# Fitting a nanobody to the strands of a mycobacterial DUF4352 protein

The site on this DUF4352 domain-containing protein from Mycobacteriaceae poses a mixed chemical problem. Its strands carry aliphatic and aromatic side chains, interspersed with glutamates and bordered by loops containing aspartates. A binder has to cover nonpolar surface without stranding charges or backbone polar groups away from water.

Target sequence: MQITGAFIAIHAEIVDQKLNVTGGVLDWISVPKVGSVDDAGNPIGGLFYLVTLMQAGPDDQQKPCRMKLELARHDQTVETLAEGEITFDGDTGENRFWVMPFVMQAERQGRMVLINSIEGGGFVSIPVDVRFS

Starting nanobody (VHH, 115 residues): QVQLVESGGGLVQAGGSLRLSCAASGFTFNAFFIYWYRQAPGKEREWVAAIIANSGYKEYADSVKGRFTISRDNAKNTVYLQMNSLKPEDTAVYYCYVNMSGSYWGQGTQVTVSA

Predicted structure:
């Protein structure tokens, strides 16, 4: 399984086996500061959706695929924002996609890099301009 | 393959409580939202609450904040919706839902809140 593209959006979902995207290919994002919580003490974050475009090889039928979204900050620290295991149903074609929600906070504003990877299937770097909400 | 089975619905008086369960199978609990939606008679489905299974990040619709609590038990692949201070306007069929490589709905469980 190889990544052929990735981007973030305000919302994405699958309807009738097609990808629907709202507010796609974001250049900048608005997120709460690190440590923000709601009235119940639950973390508040900016919610976004990762869309990953992929191509299946001949041996990728019925095999689980591990996906990760990481955030690289200015100080070179890397944080895992989301990860998951993907299994595609039997007769799925060669062109595949995945929709994964993730939640983000930031300590600072400015340019950061999101890294979307598939185990054994490459990666895509997504630069974003991060601003406080 | 992917299956969601809701349970715990029923008839309850206003001000009462119910706990709904969504038992999931055919996928691993990971960085997905598991959603609760509801549909009242003659209305469109509306979102109620969501949880990302592995992190525990939660969101609620304004109409249920402070009354409903979403939770999960990852060992049982189950999501719960604790509904307190129920009102007649909470009467609906409640569905769990996931959207990841496809769109998957449960069959629903009826909640009826009498005055």
């Amino acid at each position: 399984m190889q990544i052929t593209g990735a981007f973030i959006a305000i919302h994405a979902e699958i309807v009738d086996q097609k990808l629907n995207v709202t507010g796609g290919v974001l250049d900048w994002i608005s997120v709460p500061k690190v440590g923000s919580v709601d009235d119940a003490g639950n973390p508040i974050g900016g919610l976004f959706y990762l869309v990953t475009l992929m191509q299946a090889g001949p041996d990728d039928q019925q095999k689980p695929c591990r996906m990760k979204l990481e955030l690289a900050r200015h100080d070179q620290t890397v944080e895992t924002l989301a990860e998951g295991e993907i299994t595609f149903d039997g007769d799925t074609g060669e062109n595949r996609f995945w929709v994964m929600p993730f939640v983000m906070q930031a300590e600072r504003q400015g340019r950061m890099v999101l890294i979307n990877s598939i185990e054994g299937g490459g990666f895509v770097s997504i630069p974003v301009d991060v601003r406080f909400s | 393959q992917v299956q969601l089975v809701e349970s715990g619905g029923g008839l309850v008086q206003a001000g009462g409580s119910l706990r709904l369960s969504c038992a999931a199978s055919g996928f691993t609990f990971n960085a997905f939202f598991i959603y609760w939606y509801r549909q009242a008679p003659g209305k469109e489905r509306e979102w109620v609450a969501a949880i990302i299974a592995n992190s525990g990040y939660k969101e609620y619709a304004d109409s249920v904040k402070g009354r409903f609590t979403i939770s999960r038990d990852n060992a049982k692949n189950t999501v719960y919706l604790q509904m307190n201070s129920l009102k007649p306007e909470d009467t609906a069929v409640y569905y769990c839902y996931v959207n990841m490589s496809g769109s998957y709905w449960g069959q629903g469980t009826q909640v009826t809140v009498s005055a």

Every structure and outcome here comes from prediction, and none from a lab measurement. Numbering is sequential along each chain, with no antibody scheme applied. Each variant is made from the running best, initially the starting nanobody, and compared with it.

## N99V/M100V

In the binder's CDR3, Asn99 packs on target Glu13 and Ile14 and hydrogen-bonds to the Ile14 backbone. Binder Met100 makes a backbone-to-backbone hydrogen bond with target Val99. The thing to know about N99V/M100V is that it greatly weakens the predicted interaction. No reliable pose emerges. Valine has no side-chain amide for hydrogen bonding, and adjacent branched residues may constrain the loop, but the effects cannot be separated.

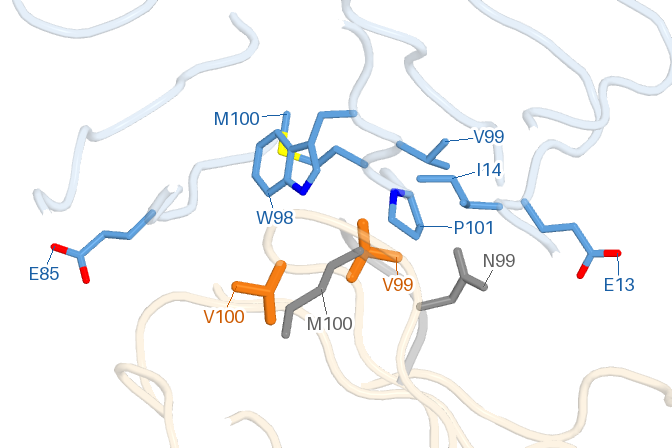
N99V/M100V near target Glu13, Ile14 and Val99, with old side chains gray, new ones orange and target residues blue. In every panel, a dashed line is a polar contact in that particular model; some don't hold up in repeat predictions, and the text doesn't count them.

## F33V/E59W

Binder Phe33, in CDR1, rests on target Leu47 and Pro101, while Glu59 in CDR2 only grazes Leu47. Under F33V/E59W, predicted binding is far worse. The complex has no trustworthy geometry. Valine may be too short to replace the ring, or tryptophan too bulky for the periphery.

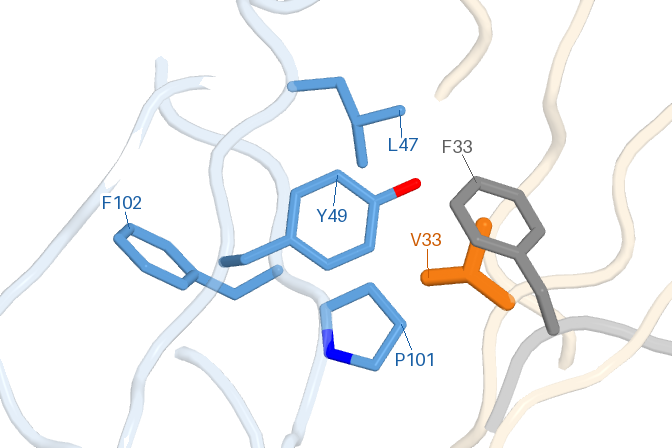
F33V beside target Leu47, Tyr49 and Pro101.

## N99F/S101Q

Binder Asn99 lies against target Glu13 and Ile14, and binder Ser101 against target Phe88. N99F/S101Q, applied to this nanobody, is predicted to yield a much looser binder. Its placement on the target is uncertain. Both replacements are larger, so crowding along CDR3 is plausible.

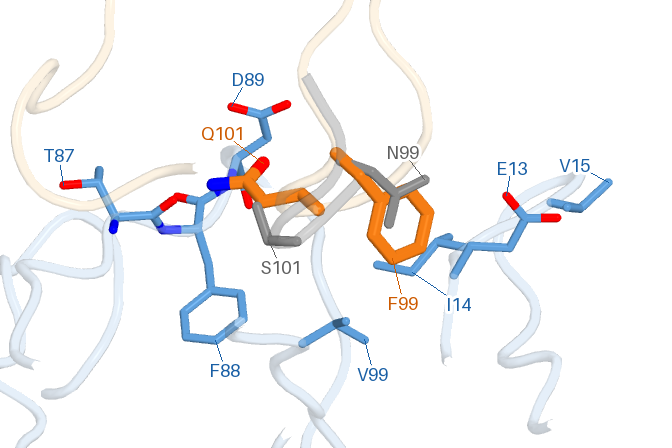
N99F/S101Q laid onto the earlier design's pose, near target Glu13, Ile14 and Phe88.

## F33Y/G102L

Binder Phe33 covers target Leu47 and Pro101, and Gly102 in CDR3 brushes target Ile14. For mutant F33Y/G102L, modelled binding is sharply diminished. There is no dependable pose to inspect. Tyrosine could push a hydroxyl into a nonpolar contact, and leucine could suit the CDR3 position poorly.

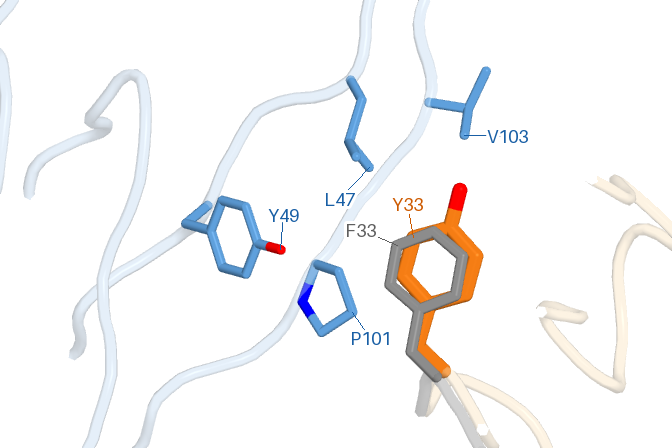
F33Y beside target Leu47, Tyr49, Pro101 and Val103.

## F33Y/N99H

These mutations alter binder Phe33, on target Leu47 and Pro101, and binder Asn99, on target Glu13 and Ile14. F33Y/N99H greatly weakens the computed interaction, and the binder finds no convincing position. Histidine can donate a hydrogen bond, though with a different shape from asparagine. Tyr33 has now appeared in two much poorer variants, which casts suspicion on it without isolating its effect.

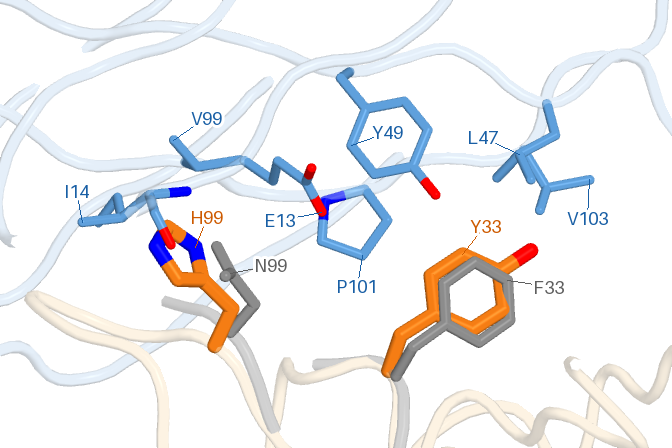
F33Y/N99H laid onto the earlier design's pose, near target Glu13, Ile14, Leu47 and Pro101.

## N99R/G102N

Binder Asn99 hydrogen-bonds to the backbone of target Ile14, a residue that binder Gly102 hardly reaches. Under N99R/G102N, binding is expected to be far worse. The pose is unresolved, despite the chance to pair arginine with target Glu13. Position 99 may need a compact polar residue, although every replacement has come with a second mutation.

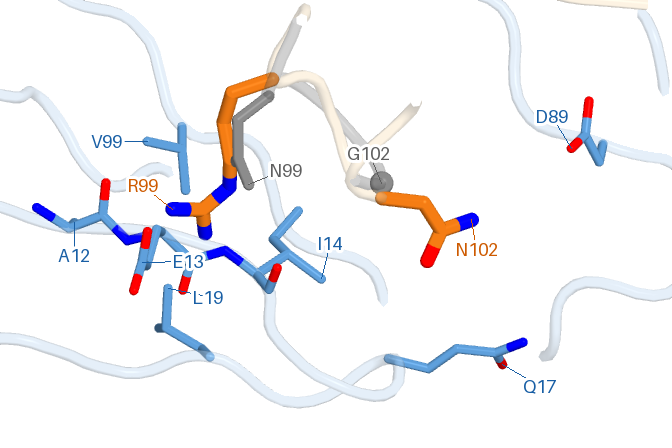
N99R/G102N laid onto the earlier design's pose, near target Glu13, Ile14, Gln17 and Asp89.

## N30R/Y57G

Binder Asn30 in CDR1 packs on target Gly84, and Tyr57 in CDR2 on target Val103. Applied to the running best, N30R/Y57G yields a much looser binder in the prediction. No credible complex forms. Glycine removes an entire aromatic contact, and arginine may fit badly against the strand even with target Glu83 and Glu85 nearby.

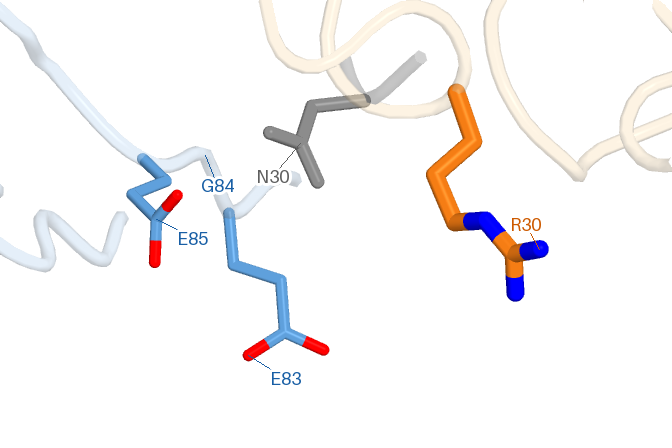
N30R laid onto the earlier design's pose, beside target Glu83, Gly84 and Glu85.

## N30D/G102R

Binder Asn30 sits on target Gly84, and binder Gly102 has only a marginal contact with target Ile14. For mutant N30D/G102R, predicted binding is greatly enhanced, and it becomes the running best.

Asp30 hydrogen-bonds to the backbone of target Glu83. Arg102 packs on target Gln17 and Asp89 and forms salt bridges with Asp89 and Asp91. Elsewhere, binder Thr28 bonds to the target Glu85 backbone and binder Phe29 gains target Met67 and Ala82, while binder Asn99 loses its Glu13 contact and Ile14 hydrogen bond. Better seating of CDR1 and charge pairing by CDR3 could both contribute, so neither mutation earns the credit alone.

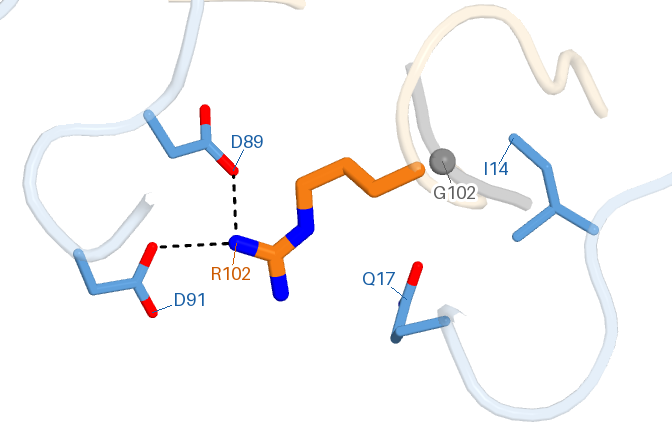
G102R among target Ile14, Gln17, Asp89 and Asp91.

## A31V

Binder Ala31 in CDR1 packs on target Met100. A31V weakens the modelled interaction and is set aside. Val31 keeps that contact, but binder Phe29 loses target Met67 and Ala82, and binder Asn54 loses its hydrogen bond to the target Leu81 backbone. The extra methyl groups probably displace neighbouring residues from the surface.

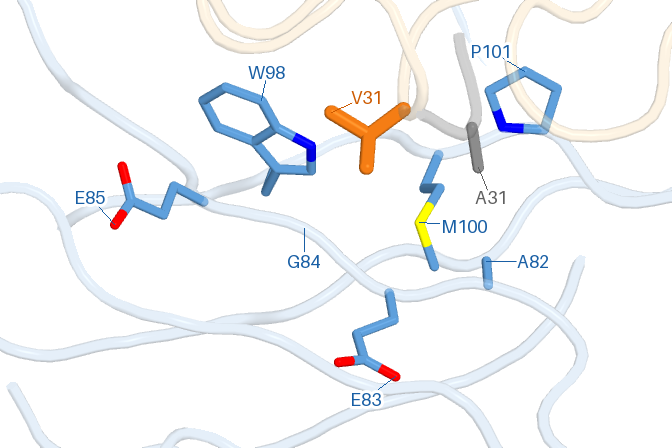
A31V near target Ala82, Trp98 and Met100.

## F29M

Binder Phe29 packs broadly on target Met67, Ala82, Glu83, Gly84, Ile86, Trp98 and Met100, and its backbone bonds to that of Glu85. Under F29M, predicted binding is worse. Met29 holds no lasting target contact. Binder Met100 and Ser101 also leave target Trp98, and new contacts, such as binder Phe32 on Trp98, do not appear to compensate. A flexible chain seems a poor substitute for a broad ring here.

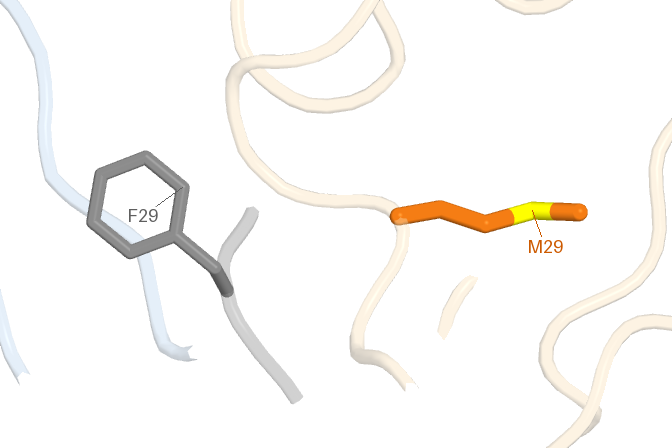
F29M with the old binder laid onto the new pose, and no target residue near enough to be drawn.

## S103E

Binder Ser103 in CDR3 makes a hydrogen bond from its backbone to target Gln17. S103E, applied to the running best, yields a tighter predicted binder and is carried forward.

Glu103 packs on target Val15 and hydrogen-bonds to the Asp16 backbone, despite lying close to that residue's negative charge. Binder Asn99 recovers its Glu13 contact and Ile14 hydrogen bond. Meanwhile binder Arg102 loses its packing and salt bridge with target Asp89, and binder Ala31 leaves target Met100. The longer side chain's reach to the backbone apparently outweighs these costs.

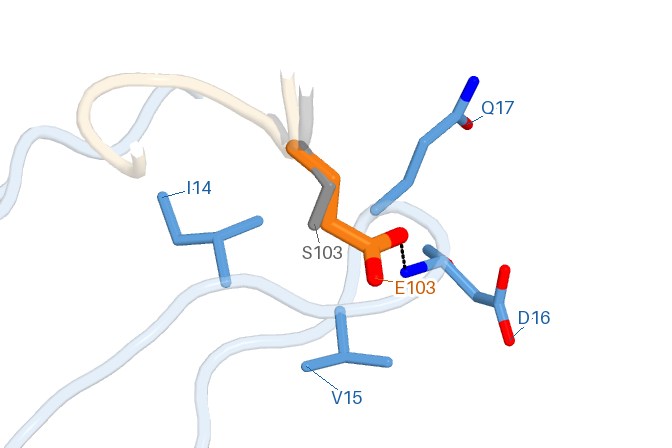
S103E alongside target Ile14, Val15, Asp16 and Gln17.

## I52L

Binder Ile52 in CDR2 packs on target Pro101. For mutant I52L, computed binding is strongly diminished. Leu52 still touches Pro101, and binder Arg102 regains its Asp89 salt bridge, but binder Phe29 loses target Met67, Ala82 and Glu83. Moving the side-chain branch may shift how the binder sits, at the expense of CDR1 packing.

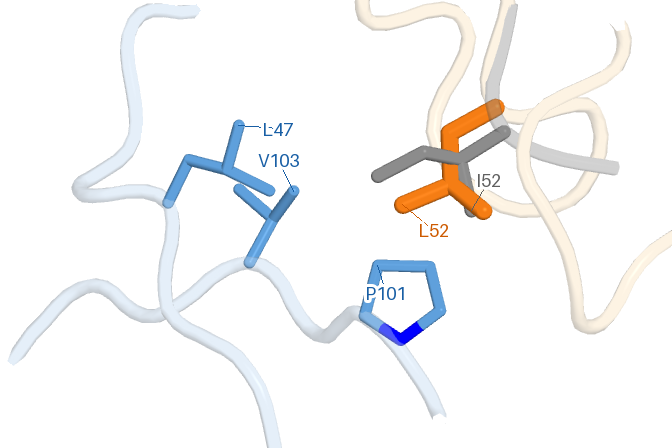
I52L near target Leu47, Pro101 and Val103.

## Y35W/R102P

Binder Tyr35 in CDR1 skims target Tyr49, and binder Arg102 now only brushes target Ile14 and Asp89. Y35W/R102P greatly weakens the predicted interaction. The complex cannot be placed with confidence. Proline removes a charge and restricts the backbone, while tryptophan adds bulk, and either could be responsible.

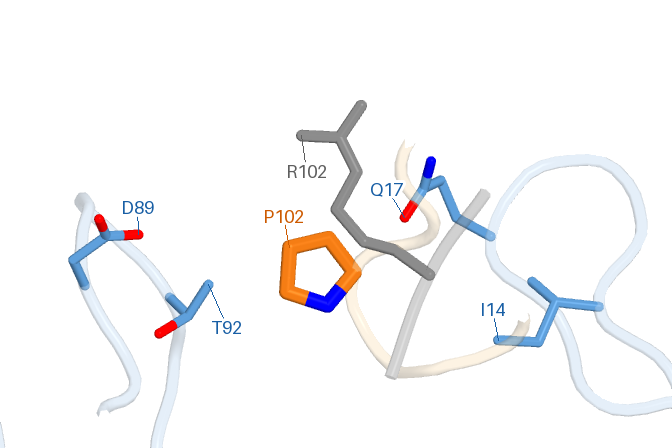
R102P near target Ile14, Gln17 and Asp89.

## A53R/M100Q

Binder Ala53 in CDR2 has no persistent target contact. Binder Met100 packs on target Trp98 and pairs backbones with target Val99. Under A53R/M100Q, modelled binding is better, making this the running best.

Arg53 also stays off the target, and Gln100 keeps both of methionine's interactions. The gains are elsewhere: binder Thr28 packs on target Glu85 and pairs with its backbone, and binder Glu103 packs on target Ile14. The mutated residues' own contacts do not explain the improvement or show which mutation matters.

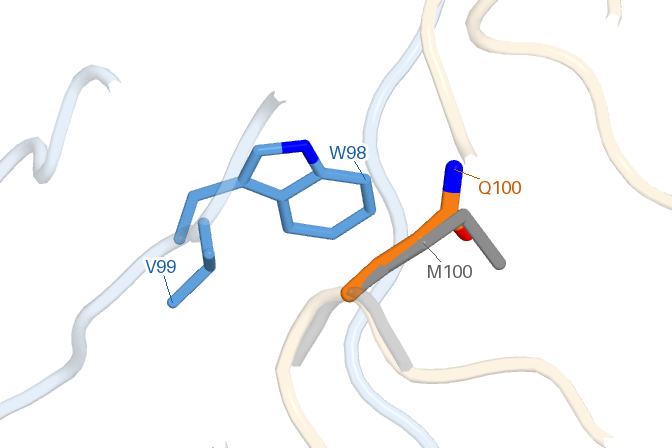
M100Q beside target Trp98 and Val99.

## F33L

Binder Phe33 spans target Leu47, Tyr49 and Pro101. Applied to this design, F33L is expected to yield a looser binder. Leu33 keeps Tyr49 and Pro101 but loses Leu47, while binder Tyr57 gains a hydrogen bond to the target Gly45 backbone. Together with the valine and tyrosine variants, this suggests that the patch prefers a full ring without a hydroxyl.

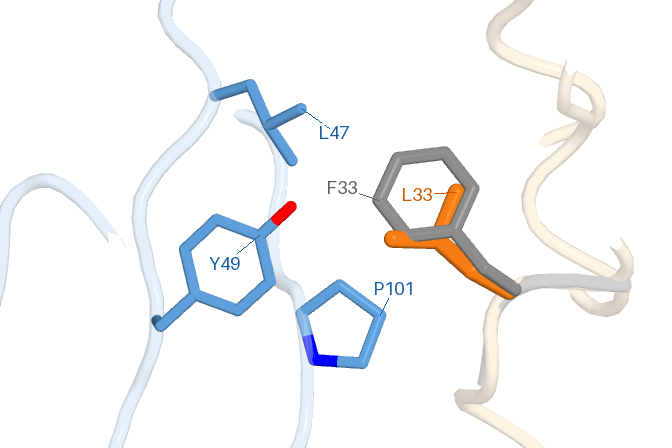
F33L against target Leu47, Tyr49 and Pro101.

## F32S/Y97F

Binder Phe32 in CDR1 lightly touches target Pro101, and Tyr97 in CDR3 lightly touches target Ile14. For mutant F32S/Y97F, predicted binding is diminished. Ser32 still grazes Pro101, and Phe97 makes no stable contact. Binder Thr28 and Phe29 both lose their backbone pairing with target Glu85. One or both original residues may support the loop shapes despite contributing little surface.

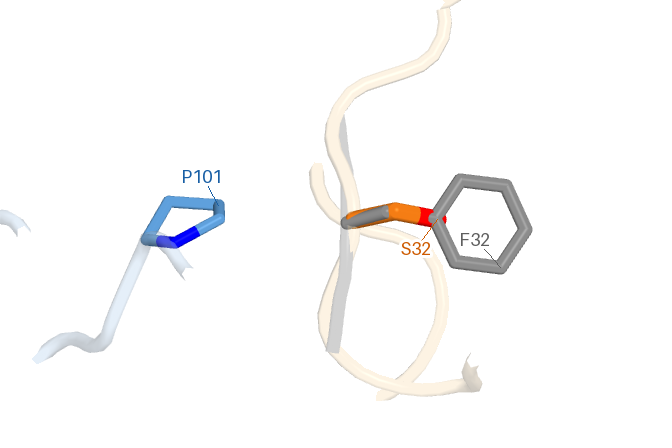
F32S near target Pro101.

## R102K

Binder Arg102 makes glancing contacts with target Ile14 and Asp89. R102K leaves the predicted interaction essentially unchanged, so the running best keeps arginine. Lys102 packs on Asp89. Both residues are long and positively charged, which may be enough beside this acidic loop.

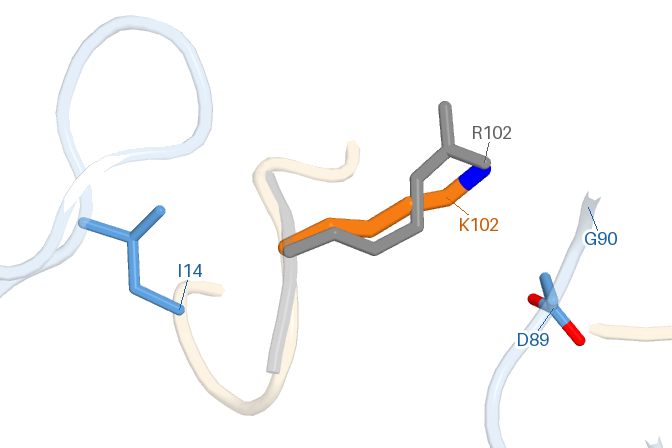
R102K near target Ile14, Asp89 and Gly90.

## F29W

Binder Phe29 covers the target patch that includes Met67, Ala82, Ile86, Trp98 and Met100. Under F29W, computed binding is about the same, and phenylalanine stays. Trp29 packs on the same residues, and binder Ala31 regains target Met100. However, binder residues 28 and 29 lose backbone pairing with target Glu85, as does Asp30 with Glu83. The larger ring seems to fit at some cost to the strand alignment.

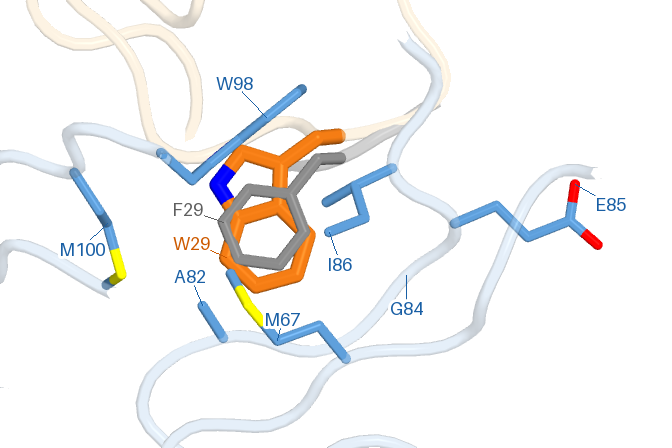
F29W among target Met67, Ala82, Ile86, Trp98 and Met100.

## The resulting design

The overall best carries N30D/A53R/M100Q/G102R/S103E. Its interface is confidently modelled, and its predicted binding is far better than that of the starting nanobody.

Final sequence: QVQLVESGGGLVQAGGSLRLSCAASGFTFDAFFIYWYRQAPGKEREWVAAIIRNSGYKEYADSVKGRFTISRDNAKNTVYLQMNSLKPEDTAVYYCYVNQSREYWGQGTQVTVSA

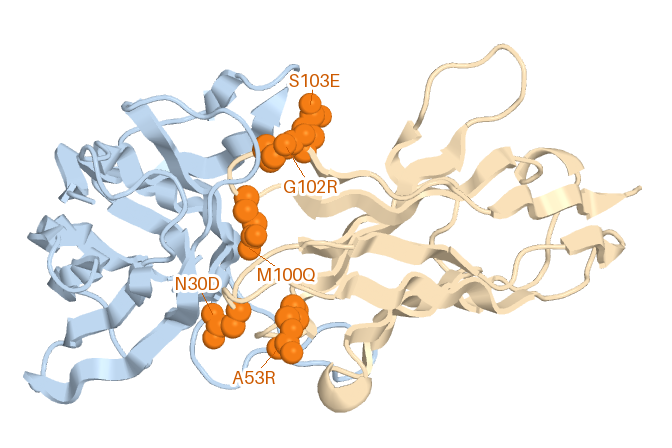
The whole final complex, with the target pale blue, the binder pale orange and side chains that differ from the start as orange spheres.

## What this target wants

The predictions favor a CDR1 that lies along the target strand, with binder residues 28 to 30 hydrogen-bonded to the Glu83 and Glu85 backbone. Binder position 29 needs an aromatic ring, phenylalanine or tryptophan, over the patch around target Met67, Ile86 and Trp98. Aspartate fits at 30, and small alanine is preferred at 31. Binder Phe33, Ile52 and Tyr57 cover the other hydrophobic patch, formed by target Leu47, Tyr49, Pro101 and Val103.

In CDR3, the favored design keeps Asn99 against target Ile14, Gln100 paired with the target Val99 backbone, and Ser101 on target Phe88 and Trp98. Arginine or lysine serves at binder position 102, although the Asp89 salt bridge is dispensable. Glutamate at 103 reaches the target Asp16 backbone, and binder Tyr104 hydrogen-bonds to target Asp89.

The clearest mutations to avoid are F29M, A31V, F33L and I52L, each of which preserves hydrophobic character yet lowers predicted binding on its own. Replacing binder Asn99 or Tyr57, or putting proline at 102, also looks risky, though that evidence comes only from paired mutations. On this surface, the predictions favor side chains shaped to keep the aromatic packing and backbone pairing in place together.